The surface covered by this antibody lay across two helices of the calponin-homology domain of human dystrophin. It offered a patch of aromatic and aliphatic side chains, bordered by a lysine and several polar groups. All structures and outcomes described here were predicted by a model, and none was measured experimentally.

Target: DVQKKTFTKWVNAQFSKFGKQHIENLFSDLQDGRRLLDLLEGLTGQKLPKEKGSTRVHALNNVNKALRVLQNNNVDLVNIGSTDIVDGNHKLTLGLIWNIILHWQ

Starting antibody Fv: VH: EVQLVQSGAEVKKPGASVKVSCKASGYDFIMYIIHWVRQAPGQGLEWIGYIKPVWDTSTYARKFQGRVTMTADTSTSTVYMELSSLRSEDTAVYYCARTRIPRYNDLGYWGQGTLVTVSS VL: DVQVTQSPSSLSASVGDRVTITCRSSQSLLDSSGKNRLSWYLHKPGKAPQLLIYEASNRLSGVPDRFSGSGSGTDFTLTISSLQPEDFATYYCQQTLKVPLTFGQGTKVEIK

Computed backbone of the complex, before any changes:
């Protein structure tokens, strides 16, 4: 709960810097991978196009793209898969965001 | 402004325990690692261990393993270090210190220190 | 454990002197990203230690430019180019590569 609040605050501070809408719920708002790609686009400066559809396969593709960007930036992804994020797994979503924080903060 | 404010001096007898607090302010408490370092009279600085408040996990120097426990209370932004089975050699000033950034262990911010005296 | 040894243990100097303190590590302090995990601290009696230099050579914001750090791998140096009255203190290096995060024994810089 403290982690959710603190990590959401950090993510939204980044979105403010990038001129993007804030998120409200860290676990549900990242499930389709679109906001994760927004975050990484701002942090890396790399253009990261999103899937045009909204099915589960589209969400998995978005999150997989985000995970590849993170891996290419030497971010530790210990046991985090795209299904974990799309399914809204609290522990693994927190772990992912924390590793992003460690890399860019 | 980042601040670490520690509890006051303690006098203890051998065999007792001491619990020193370190109240943090001016930053997002769980994001940074808190280390504990001590200095005995006439001696240099000695690393005791650290706690990661984000996961409430701790790592201790082997010398202190089994006698030290570090805990974090996120509701009060306070870290505690408890050292048990005190000996006269544990007489020292105990410091808490926060890392400069979350990832690395450079100690950018320090508490004022807490003198713990162990005497019979 | 990684040992770090400072030299000298103490020195006497006058205001305006150039002071050099060395720190030698029993193992290389280069991490996997090519950065030297070595920090320098200033410590005065009755006060908390103060970080001066991180990653061997980076001055913390607010630290005067008369302080400089250099070296790589196992051999590191802290230099004070022109000693000031407020610089009389004990200086410590610390390796931050491997637990336990060991300090050097300290170098006391005293007024001559």
């Amino acid at each position: 709960d403290v982690q959710k609040k603190t990590f959401t605050k950090w993510v939204n501070a980044q979105f403010s810097k990038f001129g993007k809408q804030h998120i409200e719920n860290l676990f549900s708002d990242l499930q389709d991978g679109r906001r994760l790609l927004d975050l990484l686009e701002g942090l890396t400066g790399q253009k990261l196009p999103k899937e045009k559809g909204s099915t589960r396969v589209h969400a998995l593709n978005n999150v997989n793209k985000a995970l590849r960007v993170l891996q290419n930036n030497n971010v530790d992804l210990v046991n985090i898969g795209s299904t974990d994020i799309v399914d809204g797994n609290h522990k693994l979503t927190l772990g992912l965001i924390w590793n992003i924080i460690l890399h860019w903060q | 402004e980042v601040q670490l404010v520690q509890s006051g001096a303690e006098v203890k007898k051998p065999g007792a325990s001491v619990k020193v607090s370190c109240k943090a302010s001016g930053y997002d408490f769980i994001m940074y690692i808190i280390h504990w370092v001590r200095q005995a009279p006439g001696q240099g600085l000695e690393w005791i261990g650290y706690i990661k408040p984000v996961w409430d996990t701790s790592t201790y120097a082997r010398k202190f393993q089994g006698r030290v426990t570090m805990t974090a209370d996120t509701s009060t932004s306070t870290v505690y270090m408890e050292l048990s089975s005190l000996r006269s050699e544990d007489t020292a000033v105990y410091y808490c210190a926060r890392t400069r950034i979350p990832r690395y262990n450079d100690l950018g911010y320090w508490g004022q220190g807490t003198l713990v005296t162990v005497s019979s | 454990d990684v040992q770090v040894t400072q030299s000298p243990s103490s020195l006497s100097a006058s205001v305006g002197d150039r002071v050099t303190i060395t720190c030698r590590s029993s193992q290389s302090l280069l991490d996997s990203s090519g950065k030297n995990r070595l920090s320098w601290y200033l410590h005065k009696p009755g006060k908390a230690p103060q970080l001066l230099i991180y990653e061997a050579s980076n001055r913390l914001s607010g630290v005067p430019d008369r302080f400089s750090g250099s070296g790589s791998g196992t051999d590191f140096t802290l230099t004070i180019s022109s000693l000031q009255p407020e610089d009389f203190a004990t200086y410590y290096c610390q390796q931050t590569l491997k637990v336990p995060l060991t300090f050097g024994q300290g170098t006391k810089v005293e007024i001559k």

Residues are numbered sequentially along each chain. The parent in each round was the best design up to that point.

Round 1 combined heavy-chain Asp28Ala and Arg103Asn. Asp28, in CDR-H1, formed a salt bridge with target Lys9, while Arg103, in CDR-H3, grazed target Leu102 and His103. Predicted binding was greatly reduced. No reliable pose emerged; loss of the charge pair was a plausible cause, although neither replacement was isolated.

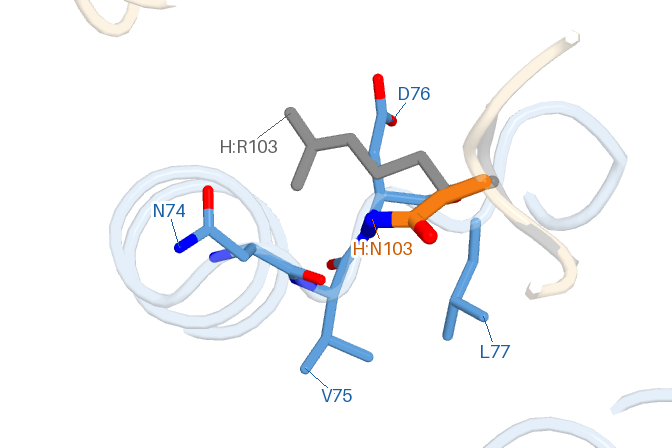
Heavy-chain Arg103Asn, with the parent overlaid on the new pose: old side chain gray, new orange, and target Asn74, Val75, Asp76 and Leu77 blue. Dashes in these pictures mark polar contacts in a single prediction; only those that persist from model to model count as bonds in the text.

Round 2 made heavy-chain Ile30Met in CDR-H1, where isoleucine rested against target Val2, Gln3 and Thr6. This was computed to be unfavorable. Methionine kept only Thr6, and the salt bridge to target Lys9 and hydrogen bond to target Gln105 disappeared, suggesting that isoleucine's shape helped seat the loop.

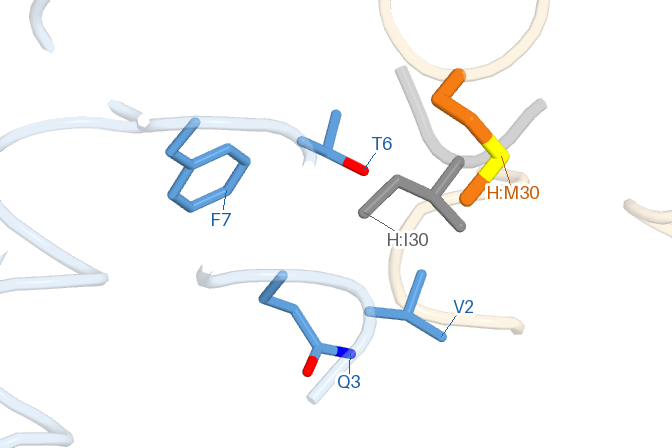
Heavy-chain Ile30Met beside target Val2, Gln3, Thr6 and Phe7.

Round 3 lengthened the acid paired with target Lys9 through heavy-chain Asp28Glu. Predicted binding improved, and this variant became the parent. Glutamate made the same contacts, so its extra methylene may simply have let the charges meet with less strain.

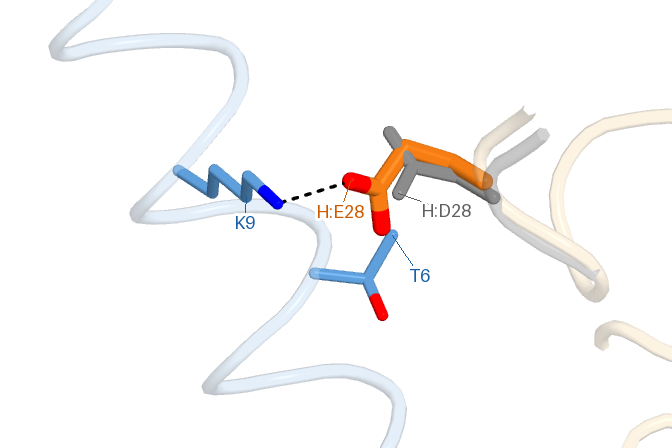
Heavy-chain Asp28Glu beside target Thr6 and Lys9.

Round 4 tested light-chain Arg37Leu, at a CDR-L1 position with no persistent target contact. Predicted binding was essentially unchanged, and the parent stayed. Leucine also made no contact, probably explaining why the lost charge mattered little.

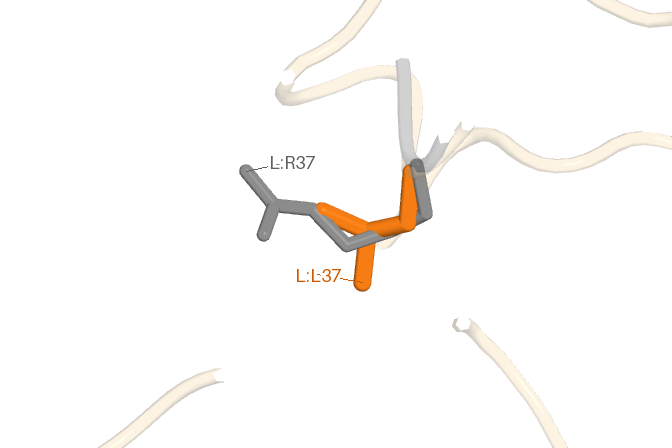
Light-chain Arg37Leu, with no target residue nearby.

Round 5 paired heavy-chain Met31Leu and Arg103Lys. In the parent, Met31 of CDR-H1 touched target Thr6, Trp10, Trp98 and Gln105, and Arg103 leaned on target Leu102. The pair was predicted to stabilize the complex slightly, and both were carried forward. Leucine met target Thr6, Trp98 and Ile101, while lysine only brushed Leu102. Being less flexible than methionine, leucine may have suited this hydrophobic patch, but its contribution was not isolated.

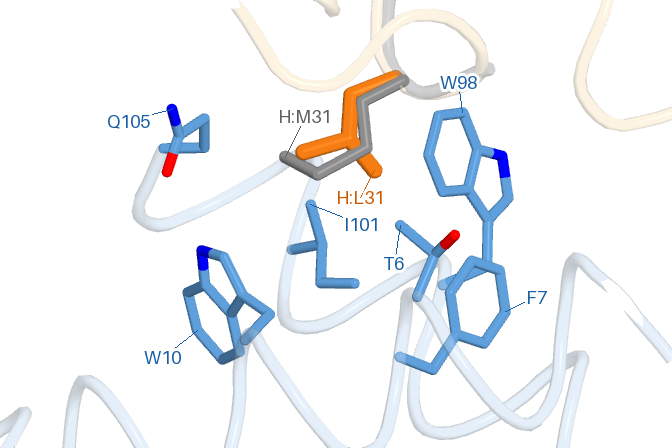
Heavy-chain Met31Leu among target Thr6, Trp10, Trp98, Ile101 and Gln105.

Round 6 introduced heavy-chain Leu31Ile and Pro102Asp. Leu31 contacted target Thr6, Trp98 and Ile101, and Pro102 of CDR-H3 lay against target Gln105. The combination was computed to be strongly unfavorable, and the antibody could not be placed confidently. Branching nearer the backbone at 31, or exchanging a rigid proline for a charge, could have disturbed the fit.

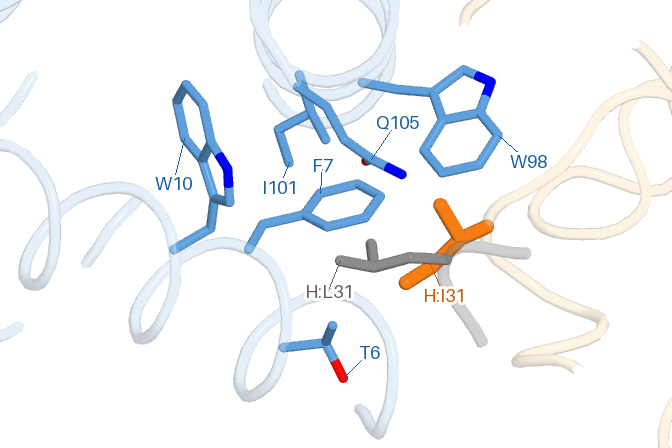
Heavy-chain Leu31Ile among target Thr6, Phe7, Trp98 and Ile101.

Round 7 altered CDR-H2 with heavy-chain Pro53Leu and Trp55Phe. Pro53 had no lasting target contact, whereas Trp55 lay against target Trp98. Predicted binding stayed about level, and neither was kept. Leu53 remained out of contact and Phe55 still reached Trp98, so a smaller aromatic ring apparently sufficed.

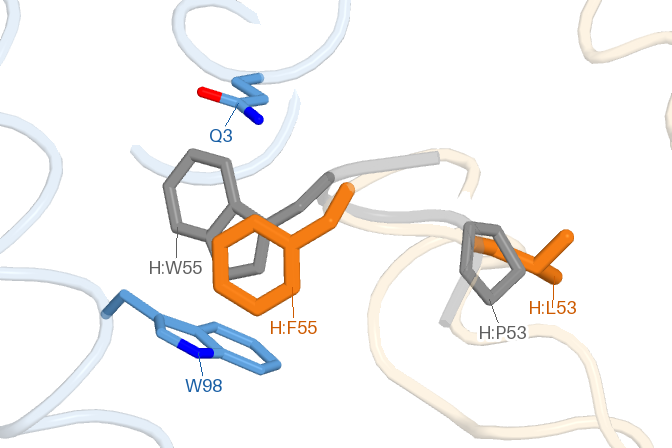
Heavy-chain Pro53Leu and Trp55Phe with target Gln3 and Trp98.

Round 8 brought heavy-chain Glu28Ser and Val54Phe. Glu28 paired with target Lys9; Val54, in CDR-H2, touched target Phe7 and Trp98 and made a backbone hydrogen bond to target Gln3. The replacements were predicted to destabilize the complex severely. Without a dependable pose, the lost salt bridge and crowding by the new ring both remained possible explanations.

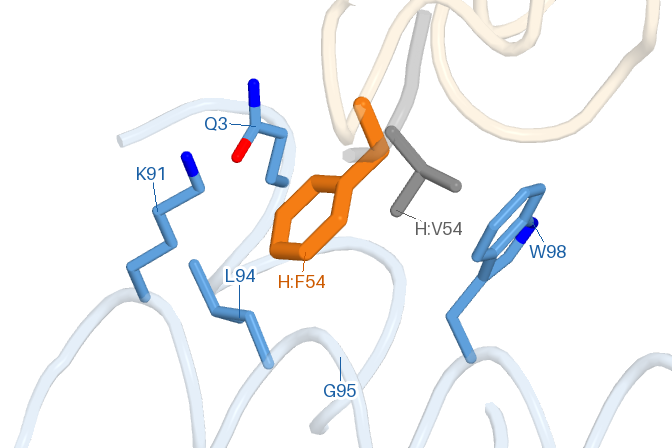
Heavy-chain Val54Phe, with the parent overlaid on the new pose, near target Gln3, Leu94 and Trp98.

Round 9 combined heavy-chain Leu31Phe and Trp55Phe. Both original residues touched target Trp98, and Leu31 also met target Thr6 and Ile101. Predicted binding was sharply reduced. Phe55 retained Trp98 and Phe31 added target Phe7, Trp10 and Gln105, but heavy-chain Glu28, Ile30 and Thr74 lost packing against target Lys9, Gln3 and Val2, respectively. The ring at 31 may have displaced its neighbors.

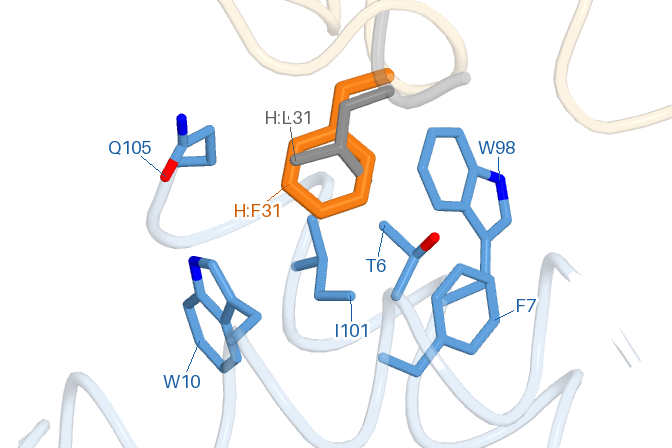
Heavy-chain Leu31Phe among target Phe7, Trp10, Trp98 and Gln105.

Round 10 joined heavy-chain Leu31Phe, on that same patch, with light-chain Arg37Leu, away from the target. The result was computed to be unfavorable. Phe31 gained target Phe7 and Trp10, and heavy-chain Glu28 again lost packing against target Lys9. Since Arg37Leu alone had been neutral, phenylalanine was the likely cause: touching more residues did not mean fitting better.

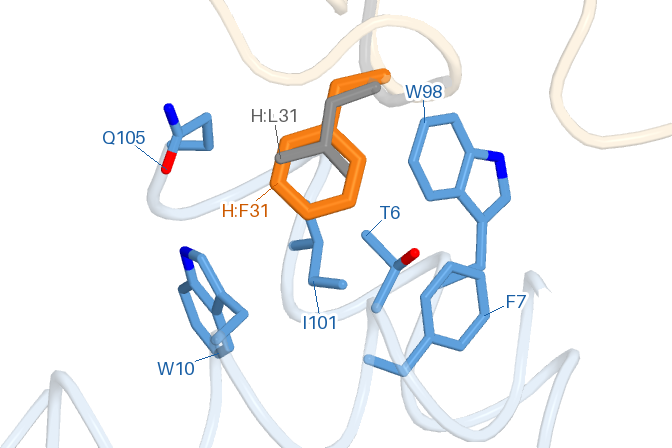
Heavy-chain Leu31Phe among target Thr6, Phe7, Trp10 and Ile101.

In round 11, heavy-chain Ile30Tyr replaced the side chain covering target Val2, Gln3 and Thr6. A large reduction in predicted binding followed. Tyrosine missed Gln3, heavy-chain Leu31 lost Thr6, and heavy-chain Thr74 lost Val2. The ring was probably too bulky to sit as isoleucine had.

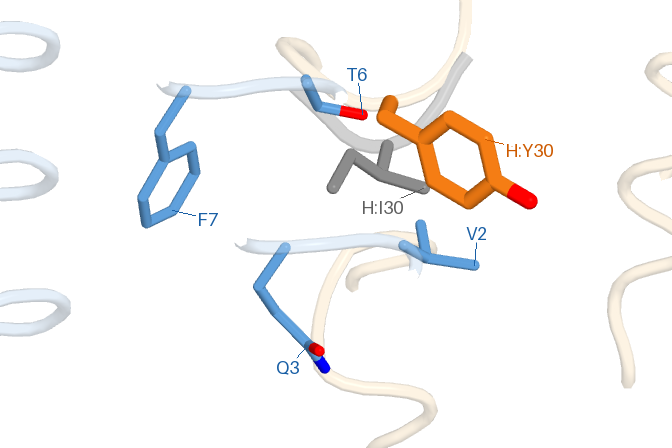
Heavy-chain Ile30Tyr beside target Val2, Gln3, Thr6 and Phe7.

Round 12 applied heavy-chain Tyr32Gln to the CDR-H1 residue hydrogen-bonded to target Gln105. It was predicted to destabilize the complex. Glutamine kept that bond and heavy-chain Leu31 gained contacts, yet heavy-chain Glu28 and Thr74 lost packing against target Lys9 and Val2. Tyrosine's ring may therefore have helped position the loop.

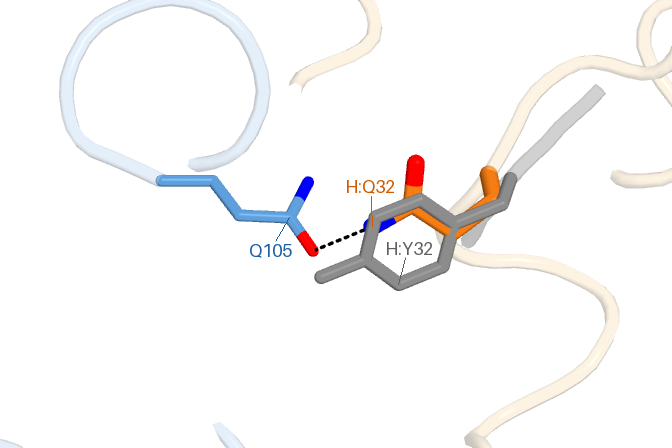
Heavy-chain Tyr32Gln beside target Gln105.

Round 13 paired heavy-chain Ser58Lys and Ile101Thr. Ser58, in CDR-H2, made no sustained target contact, and heavy-chain Ile101, in CDR-H3, grazed target Gln105. The pair was computed to be favorable and entered the parent. Neither new residue gained contacts, though heavy-chain Leu31 now reached target Phe7 and heavy-chain Trp55 reached target Gln3. The loops may have settled differently, but the contacts did not reveal which replacement helped.

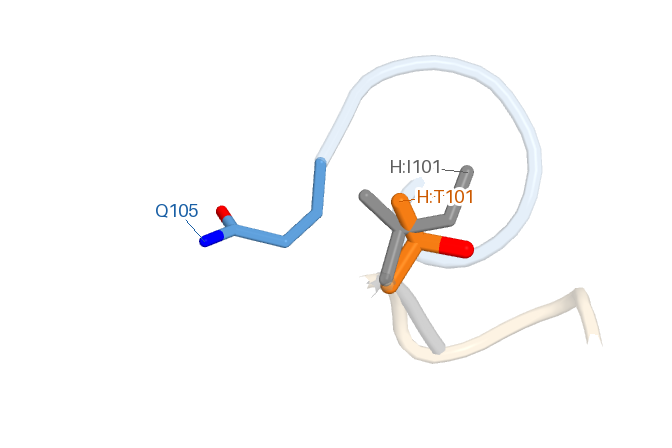
Heavy-chain Ile101Thr beside target Gln105.

Round 14 tested heavy-chain Trp55Phe with light-chain Leu60Ala. Trp55 now touched target Gln3, Phe7 and Trp98, while Leu60 of CDR-L2 lay outside the interface. Predicted binding hardly moved, and the parent was retained. Ala60 made no contact and Phe55 kept only Trp98, suggesting that this was the ring's most important partner.

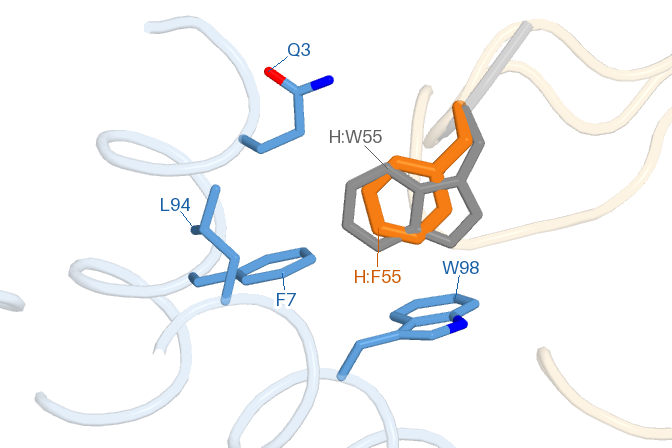
Heavy-chain Trp55Phe near target Gln3, Phe7, Leu94 and Trp98.

Round 15 combined heavy-chain Ile30Val and Trp55Phe. Ile30 covered target Val2, Gln3 and Thr6, and Trp55 covered target Gln3, Phe7 and Trp98. Predicted binding was reduced. Valine lost Gln3, and both Phe55 and heavy-chain Leu31 lost Phe7. Because Trp55Phe had been tolerated in rounds 7 and 14, the shortened side chain at 30 was the likelier cause.

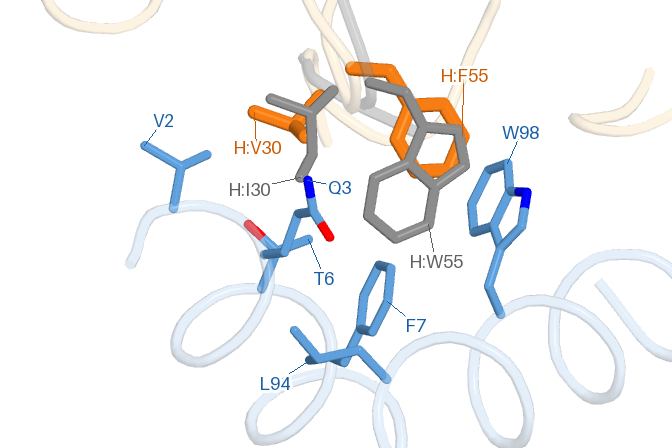
Heavy-chain Ile30Val and Trp55Phe with target Val2, Gln3, Thr6, Phe7 and Trp98.

Round 16 made heavy-chain Val54Tyr and Trp55Thr, at neighboring positions that both engaged target Gln3, Phe7 and Trp98. Together they were computed to be highly unfavorable. Tyr54 preserved valine's contacts, but Thr55 made no stable ones, and heavy-chain Glu28 lost packing against target Lys9. An aromatic ring at 54 apparently could not stand in for one at 55, and may itself have crowded the site.

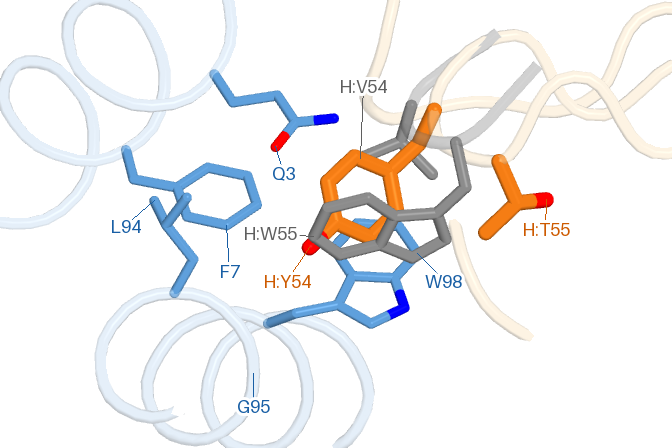
Heavy-chain Val54Tyr and Trp55Thr near target Gln3, Phe7, Leu94 and Trp98.

Round 17 restored arginine through heavy-chain Lys103Arg, where lysine skimmed target Leu102. Predicted binding was effectively unchanged, so lysine stayed. Arginine lay more fully against Leu102 without evident benefit, which pointed to Met31Leu as the likelier source of the slight gain in round 5.

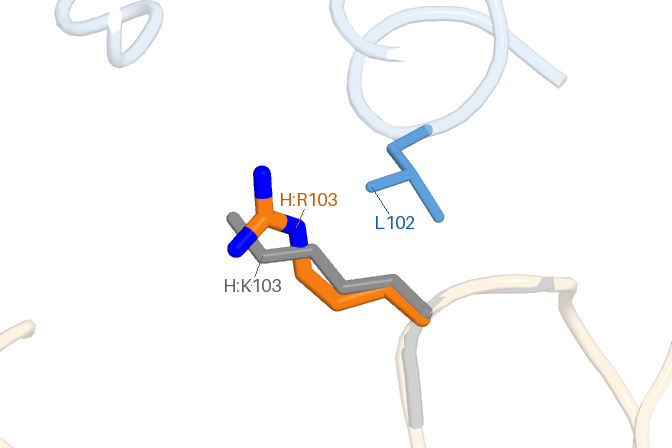
Heavy-chain Lys103Arg beside target Leu102.

Round 18 introduced heavy-chain Leu31Ala and Thr101Leu. Leu31 nestled among target Thr6, Phe7, Trp98 and Ile101, while Thr101 only brushed target Gln105. The pair was predicted to destabilize the complex greatly, and no trustworthy pose resulted. Alanine probably left the hydrophobic patch unfilled, although an effect of Thr101Leu could not be excluded.

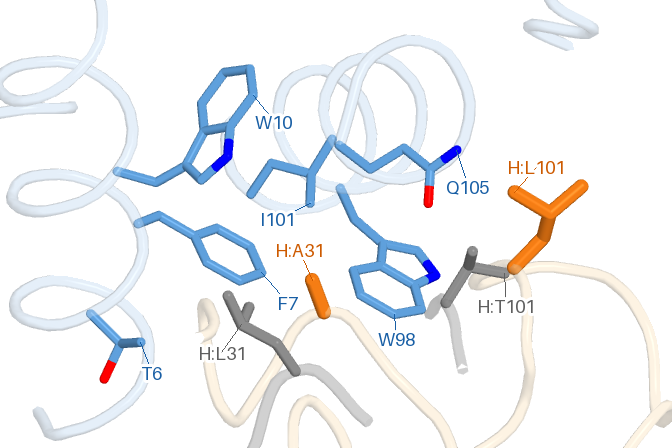
Heavy-chain Leu31Ala and Thr101Leu with target Thr6, Phe7, Trp98, Ile101 and Gln105.

The best design overall came from round 13 and carried heavy-chain Asp28Glu, Met31Leu, Ser58Lys, Ile101Thr and Arg103Lys. Its predicted binding was greatly improved over the start, and its interface was modelled with confidence.

Final design: VH: EVQLVQSGAEVKKPGASVKVSCKASGYEFILYIIHWVRQAPGQGLEWIGYIKPVWDTKTYARKFQGRVTMTADTSTSTVYMELSSLRSEDTAVYYCARTRTPKYNDLGYWGQGTLVTVSS VL: DVQVTQSPSSLSASVGDRVTITCRSSQSLLDSSGKNRLSWYLHKPGKAPQLLIYEASNRLSGVPDRFSGSGSGTDFTLTISSLQPEDFATYYCQQTLKVPLTFGQGTKVEIK

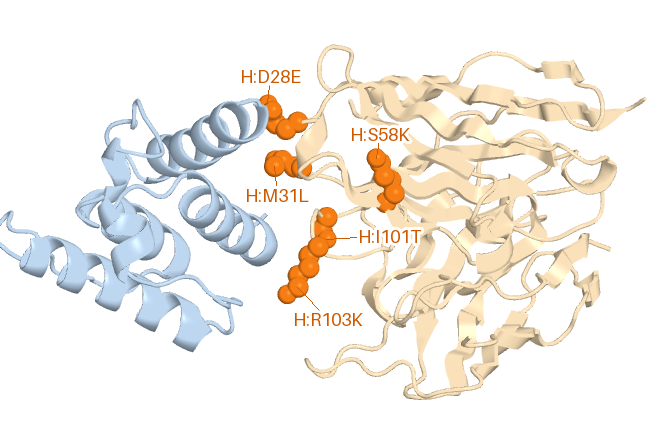
The final complex, with the target pale blue, the antibody pale orange, and side chains differing from the start as orange spheres.

Taken together, the predictions favored an interface carried by heavy-chain CDR-H1 and CDR-H2. Heavy-chain position 28 did best with an acid facing target Lys9, glutamate ahead of aspartate. Position 30 favored isoleucine against target Val2, Gln3 and Thr6, position 31 favored leucine on the patch around target Phe7, Trp98 and Ile101, and position 32 favored tyrosine over glutamine beside target Gln105. Against target Trp98, the preferred heavy-chain arrangement was a compact valine at 54 and an aromatic ring, tryptophan or phenylalanine, at 55. Heavy-chain Lys58 and Thr101 helped as a pair, while the light-chain positions tested mattered little.

The heavy-chain changes to avoid, by these predictions, were reshaping position 30 and placing phenylalanine at 31. Removing the acid at 28, putting alanine or isoleucine at 31, enlarging 54, removing the ring at 55 and exchanging Pro102 for aspartate also appeared unfavorable, though each was seen only alongside another replacement.